The target is a Crp/Fnr family transcriptional regulator from Micrococcales, possibly just one domain of it.

Target sequence: MDDVTALLAQARADVTAQSTATVAQRVATTLLRLAEKFGQDSSSGATLIQLPLSRTDLAGMTGSTPESVSRVMSQLRKDGIIDSGRRWTAILDGDRLLATVAASA

Starting minibinder sequence: SSIEEYLRGASSPEELIERARRLIEEAARKGLSREERKEFNNEVMSIVMSIVDKNFSPEEIERVERAVARDFISVFIFNN

Here is the predicted structure of the unmutated complex.
Amino acid sequence: MDDVTALLAQARADVTAQSTATVAQRVATTLLRLAEKFGQDSSSGATLIQLPLSRTDLAGMTGSTPESVSRVMSQLRKDGIIDSGRRWTAILDGDRLLATVAASA
Amino acid sequence: SSIEEYLRGASSPEELIERARRLIEEAARKGLSREERKEFNNEVMSIVMSIVDKNFSPEEIERVERAVARDFISVFIFNN
């Protein structure tokens, strides 16, 4: 009884998280996962991801549109949370990027 | 290096990407530490980009960049 109840609760939590994640939450999560796999830390505390990520690529990874990703990335850059170029993305403030993952709660 | 020789043996952008994917896939399975995998993956990607910048047309470079982003980062990030 308790095992089935726990499985149902976990399944509902997983579905809800997937279905309610905003584009901003999905982009932030994707950047943090890329930093885990490819990130190079600097002495300033920034993390550099040296990968050629276009807005179209990020849209595909996040199940969204290039236009929505572009707006999210632009806002993160304006806020000083990230910076980016053709073949790199820098996480300038990892704590604020992580807060973006949690913001809708 | 042997990684560079292996990657330079590719005769096309598609083969280069397949060889790079194979290297990254093998590193993920070998039990390397998180830090070791990051260093290895970054080395592989640095060599790939150096090869494409020196040897491929802008259109071929674009194909490599899209394949890196689409075909194996997505697979390994979301399926590992």

Every structure and binding outcome here is a computed prediction, with no experimental measurement behind it.

Q: Round 1 makes two mutations in the binder's helix 4, A69R and I77V. A69 rests against target D57, and I77 against target R33 and L34. Would the pair help or hurt the interaction?

A: Hurt, badly, in the prediction. The binder can no longer be placed reliably. Arginine may crowd the site, or valine may fall short, but the pair cannot separate these possibilities. The starting sequence remains the working design.

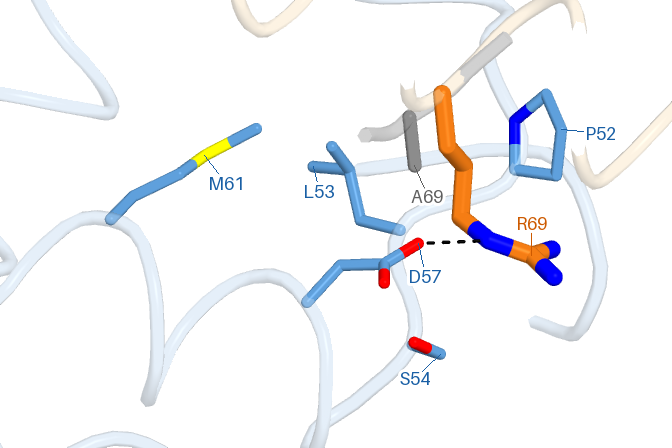
A69R near target P52, D57 and M61, with the old side chain gray, the new one orange and target residues blue. Here and below, any dashes link polar atoms that lie close in one sampled model; the text goes by what most predictions agree on, which may be fewer bonds.

Q: Binder V52, in helix 3, only grazes target R87. Does V52E weaken predicted binding?

A: Yes, it does, and it is dropped. No dependable binding position emerges, so an acid near an arginine is no guarantee of a useful salt bridge.

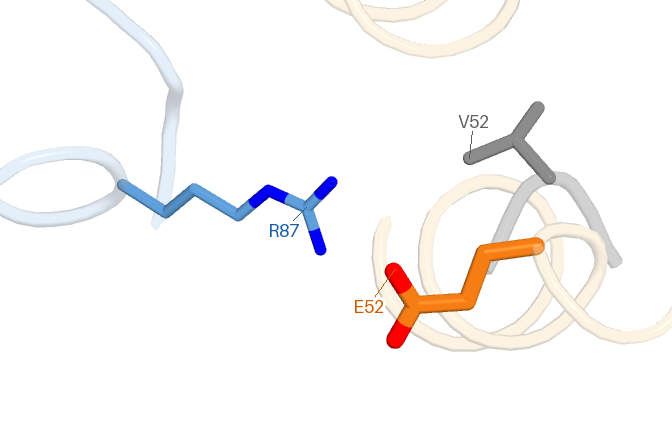
V52E beside target R87, with the variant overlaid on the earlier pose.

Q: Binder R37, in helix 3, lies near the like-charged target K37, while binder I73, in helix 4, meets target F38, L51 and M61. After R37W and I73M, does predicted binding go down?

A: Yes, steeply, and both are discarded. The placement becomes uncertain. Any relief of charge repulsion seems outweighed, though either mutation could be responsible.

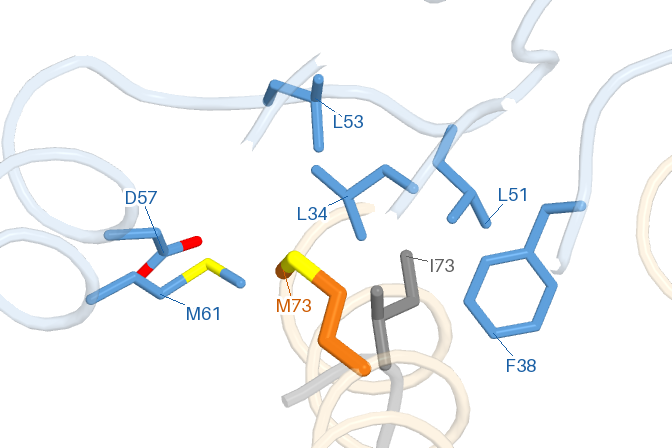
I73M among target L34, F38, L51 and M61.

Q: Binder M49, in helix 3, leans on target R87, and E62, in helix 4, makes no lasting contact. What happens when the binder carries M49F and E62D?

A: Predicted binding improves, and both enter the working design. F49 touches target P52 as well as R87, while D62 stays out of contact. A flat ring suits proline and arginine surfaces, making F49 a plausible but unproven source of the gain.

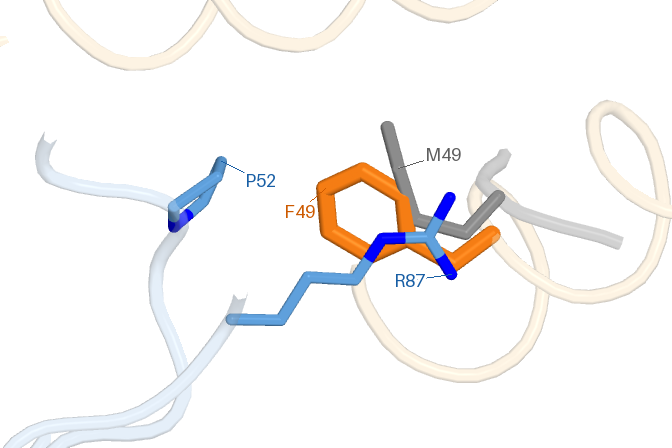
M49F beside target P52 and R87.

Q: Binder F78, near the end of helix 4, brushes target R33 and M61. Would F78L help or hurt?

A: Help, according to the prediction, and it is kept. L78 has no consistent contact, but binder M45 now meets target L51, while binder N41 loses a hydrogen bond to target K37's backbone. The smaller side chain may let the binder settle differently.

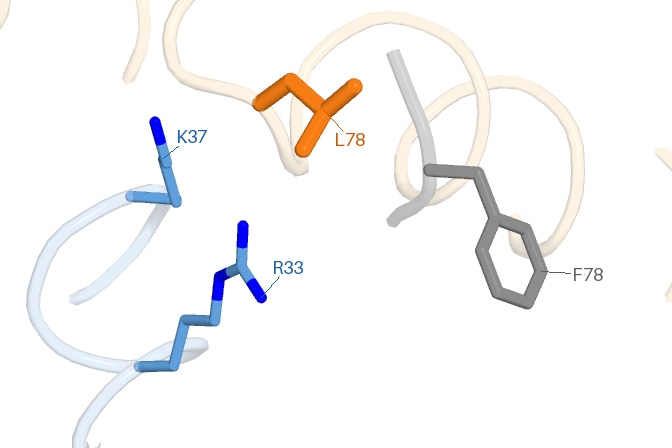
F78L near target R33 and K37, with the old binder overlaid on the new pose.

Q: Binder R37 now hydrogen-bonds to target K37's backbone and lies against K37 and F38. Does R37V weaken predicted binding?

A: Yes, severely, so R37 stays. The variant finds no convincing placement. Valine lacks arginine's reach and side-chain hydrogen bonding, which probably matter more than the nearby positive charge.

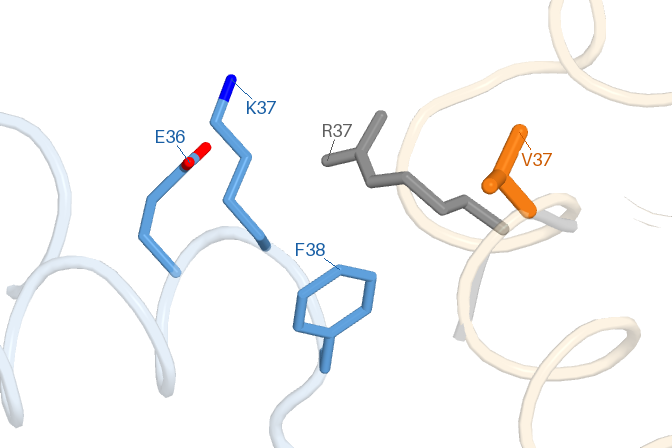
R37V near target E36, K37 and F38, with the variant overlaid on the earlier pose.

Q: Binder N79, at the end of helix 4, has no regular target partner. After N79H, does predicted binding fall?

A: Yes, it falls, and N79 is retained. H79 has no partner either. Binder F76 loses target F38, while binder N42, I73 and L78 gain contacts with target F38, L51 and R33, respectively. These shifts do not clearly explain the result.

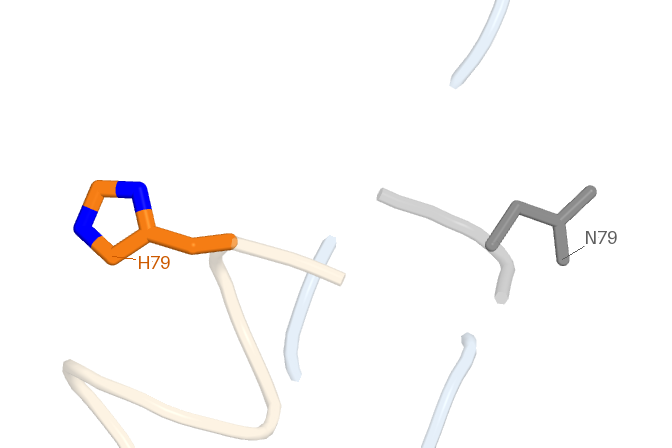
N79H, with the old binder overlaid on the new pose and no target residue close enough to draw.

Q: Binder F72, in helix 4, sits against target F38 and L51. What happens with F72K?

A: Predicted binding deteriorates sharply, and F72 stays. K72 touches only L51, binder M45 loses L51, and binder F76 loses F38. New contacts, binder N42 with target F38 and binder D62 salt-bridging target R86, do not compensate. A charged side chain probably disrupts this hydrophobic cluster.

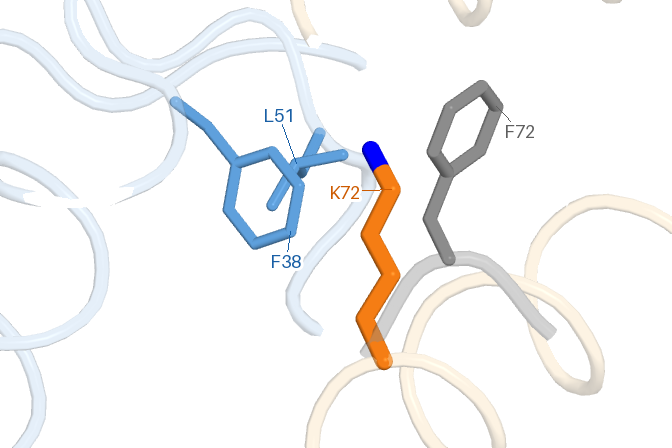
F72K beside target F38 and L51.

Q: Binder R37 engages target K37 and F38, and binder F49 lies against target Q50 and R87. Would R37K with F49V help or hurt?

A: Hurt greatly, the prediction says, and neither is kept. The bound arrangement becomes unreliable. Lysine preserves the charge without arginine's flat hydrogen-bonding tip, and valine removes a ring; either loss could matter.

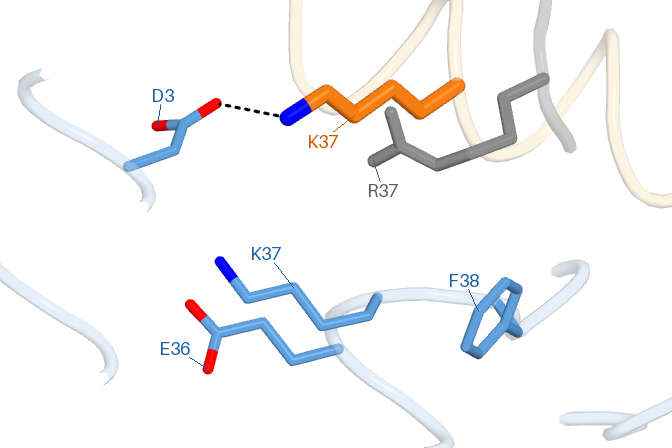
R37K near target E36, K37 and F38.

Q: Binder R66, in helix 4, hydrogen-bonds to target S54 and forms a salt bridge with target D57. Does R66Y weaken predicted binding?

A: Yes, by a lot, so R66 remains. Y66 only skims D57, although binder N41 regains its bond to target K37's backbone. The likely cost is the lost polar pairing, since neutral tyrosine cannot balance an acid's charge.

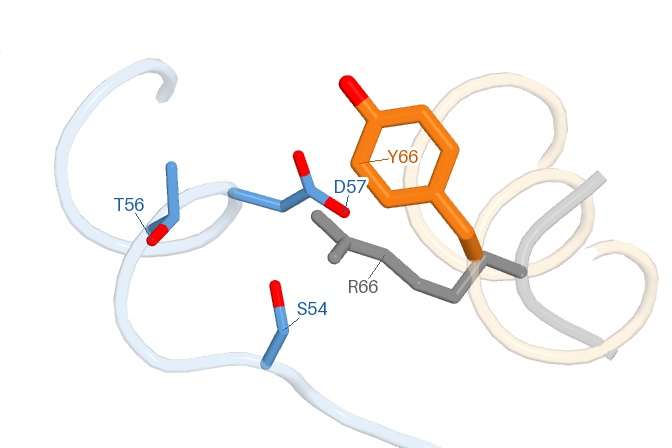
R66Y near target S54, T56 and D57.

Q: In the binder's helix 4, I61 lightly touches target R86 and R87, and F76 rests on target F38. After I61E and F76L, does predicted binding drop?

A: Yes, it drops, and both are set aside. E61 forms a salt bridge with R86, L76 meets target L34 instead of F38, and binder N41 bonds to target K37's backbone. The new polar contacts may not repay the lost aromatic one.

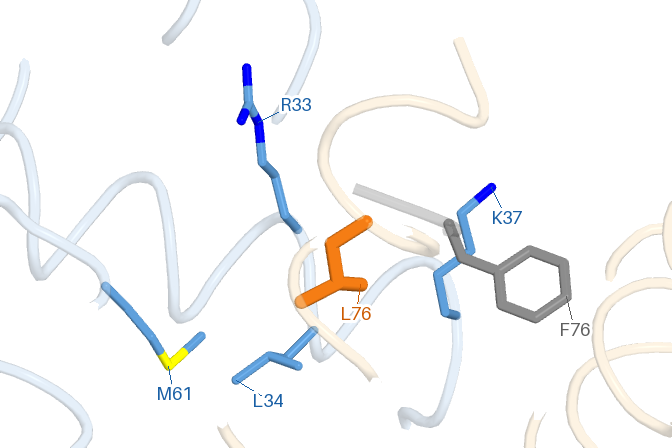
F76L near target R33, L34, K37 and M61, with the old binder overlaid on the new pose.

Q: Binder N42, in helix 3, hydrogen-bonds to target Q40 and has a backbone hydrogen bond with target Q50. What happens with N42R?

A: Predicted binding improves, and R42 joins the working design. It keeps the Q50 bond and loses Q40, while binder R70 comes against target D57. The benefit may be indirect, as R42's own contacts do not explain it.

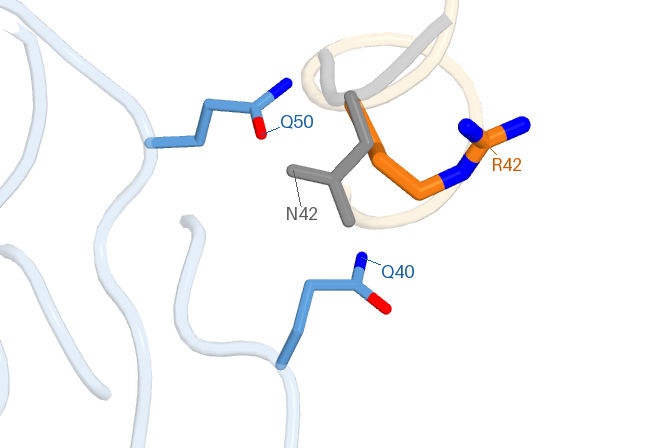
N42R near target Q40 and Q50.

Q: Binder F76 still rests on target F38. Would F76L alone help or hurt?

A: Hurt, as modelled, so F76 stays. L76 still touches F38, and binder R42 gains contacts at target F38 and G39, but binder R37 loses its hold on target K37. The aromatic ring may help seat the neighboring side chains.

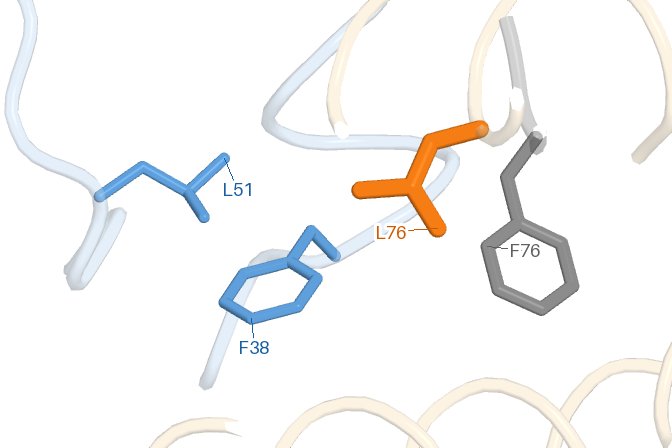
F76L beside target F38 and L51.

Q: Binder F49 lies against target Q50 and R87. Does F49W weaken predicted binding?

A: Yes, heavily, and it is rejected. The binder sits in a different orientation, with W49 making no persistent contact. Tryptophan's double ring is probably too bulky where phenylalanine fits.

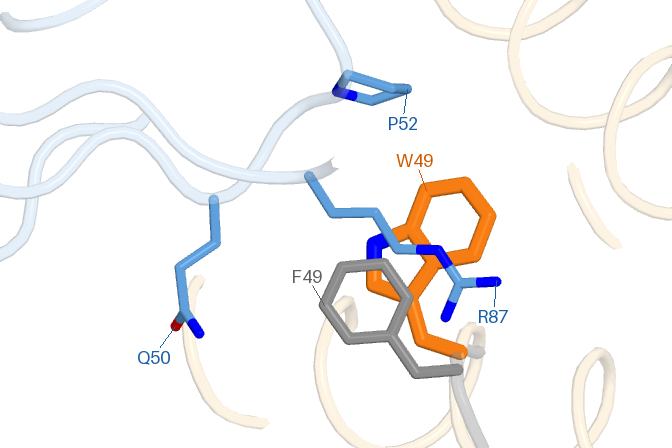
F49W near target Q50, P52 and R87, with the old binder overlaid on the new pose.

Q: Binder E65, in helix 4, forms salt bridges with target R86 and R87, and binder F76 contacts target F38. After E65I and F76M, does predicted binding decline?

A: Yes, drastically, and neither is adopted. No trustworthy placement remains. A charge pairing and an aromatic contact are removed together, so their shares are unclear.

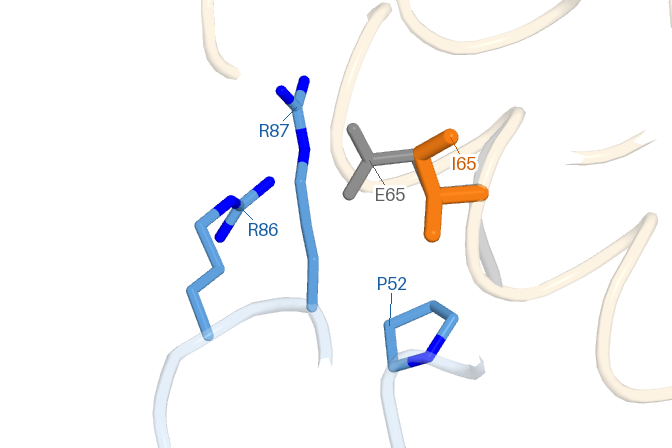
E65I near target P52, R86 and R87, with the variant overlaid on the earlier pose.

Q: Binder E65 pairs with target R86 and R87 and also lies along R87. What happens with E65M alone?

A: Predicted binding deteriorates greatly, so E65 stays. The binder's position is again unresolved. Methionine has similar length but no charge, suggesting that these arginines need an acidic partner.

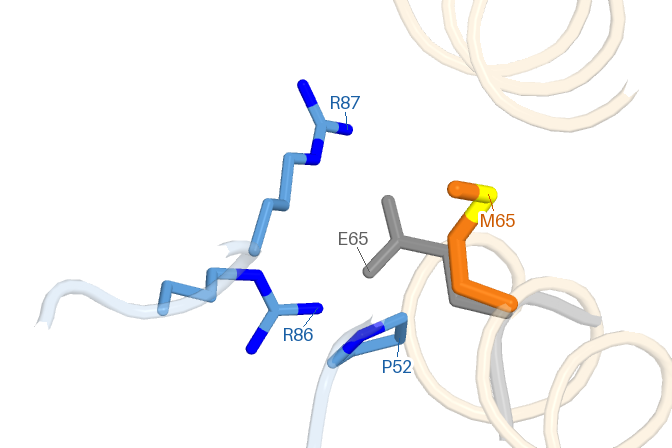
E65M near target P52, R86 and R87, with the variant overlaid on the earlier pose.

Q: In the binder's helix 4, E65 bridges target R86 and R87, while R70 touches and salt-bridges target D57. Would E65V with R70N help or hurt?

A: Hurt substantially, in the prediction, and both are dropped. No clear binding mode appears. Losing E65's charge could be enough, so this says little about R70 alone.

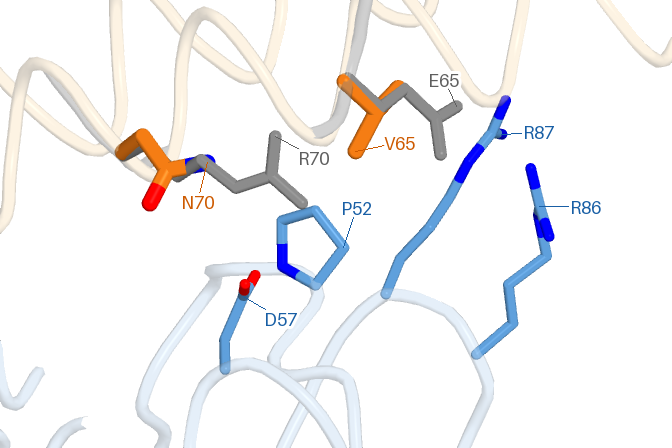
E65V and R70N near target D57, R86 and R87, with the variant overlaid on the earlier pose.

Q: Binder R37 bonds to target K37's backbone and touches F38, while binder I77 nestles against target L34, K37 and F38. Do R37Q and I77K weaken predicted binding?

A: Yes, markedly, and neither is kept. The docking becomes doubtful. Glutamine shortens the reach at position 37, and lysine brings charge to a largely hydrophobic spot beside target K37; either could be costly.

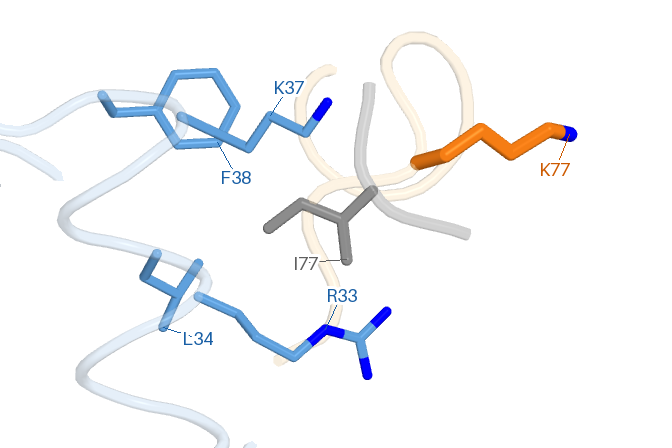
I77K near target R33, L34, K37 and F38, with the variant overlaid on the earlier pose.

Q: Binder V52 grazes target R87, and binder I77 meets target L34, K37 and F38. After V52P and I77M, does predicted binding go down?

A: No, it stays about level, and the working design is unchanged. The new proline makes no stable contact, while M77 touches target R33, L34, K37 and M61. Binder R34, S46 and A69 gain target T5, Q50 and L51, respectively, but binder R37 loses F38 and binder D53 loses its salt bridge to R87. Gains and losses may cancel.

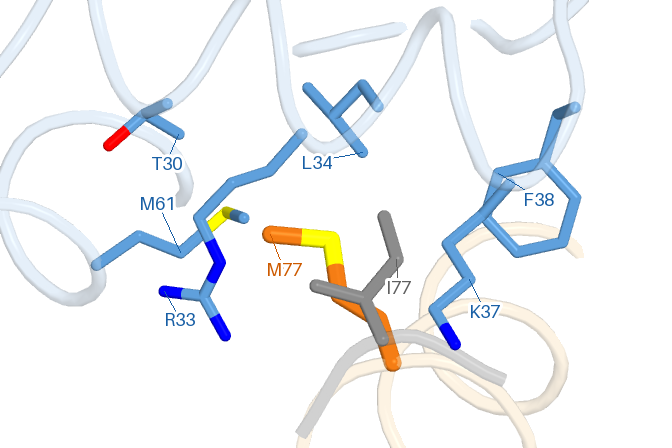
I77M among target R33, L34, K37, F38 and M61.

The best design carries M49F, E62D, F78L and N42R. It is predicted to bind far better than the start, with a confidently modelled interface.

Final sequence: SSIEEYLRGASSPEELIERARRLIEEAARKGLSREERKEFNREVMSIVFSIVDKNFSPEEIDRVERAVARDFISVFILNN

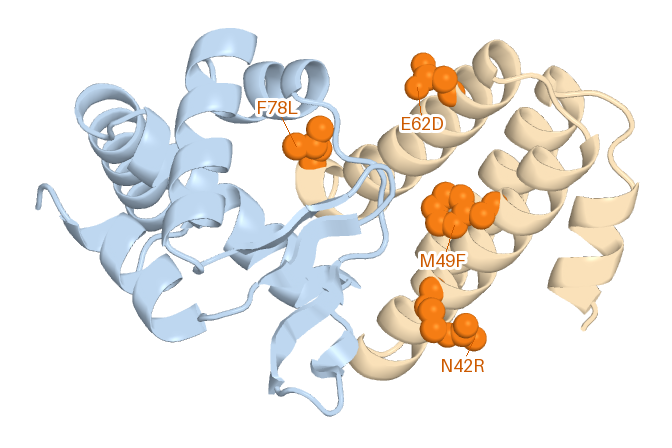
The final complex, with the target pale blue, the binder pale orange and side chains that differ from the start as orange spheres.

The predictions favor a hydrophobic center on the binder's helices 3 and 4. Binder M45, A69, F72, I73, F76 and I77 cover target L34, F38, L51, P52 and M61, with phenylalanine preferred at 72 and 76. Position 49 suits phenylalanine against target Q50 and R87, while the peripheral position 78 does better with leucine.

Around that center, they favor an acid at binder 65 for target R86 and R87, supported by D53, and arginines at 66 and 70 near target D57. Arginine is also favored at 42, and at 37, where it joins binder K38 in hydrogen-bonding to the target's backbone. They argue against removing the charge at 65 or 66, replacing R37, adding charge to the hydrophobic center, or enlarging F49 to tryptophan.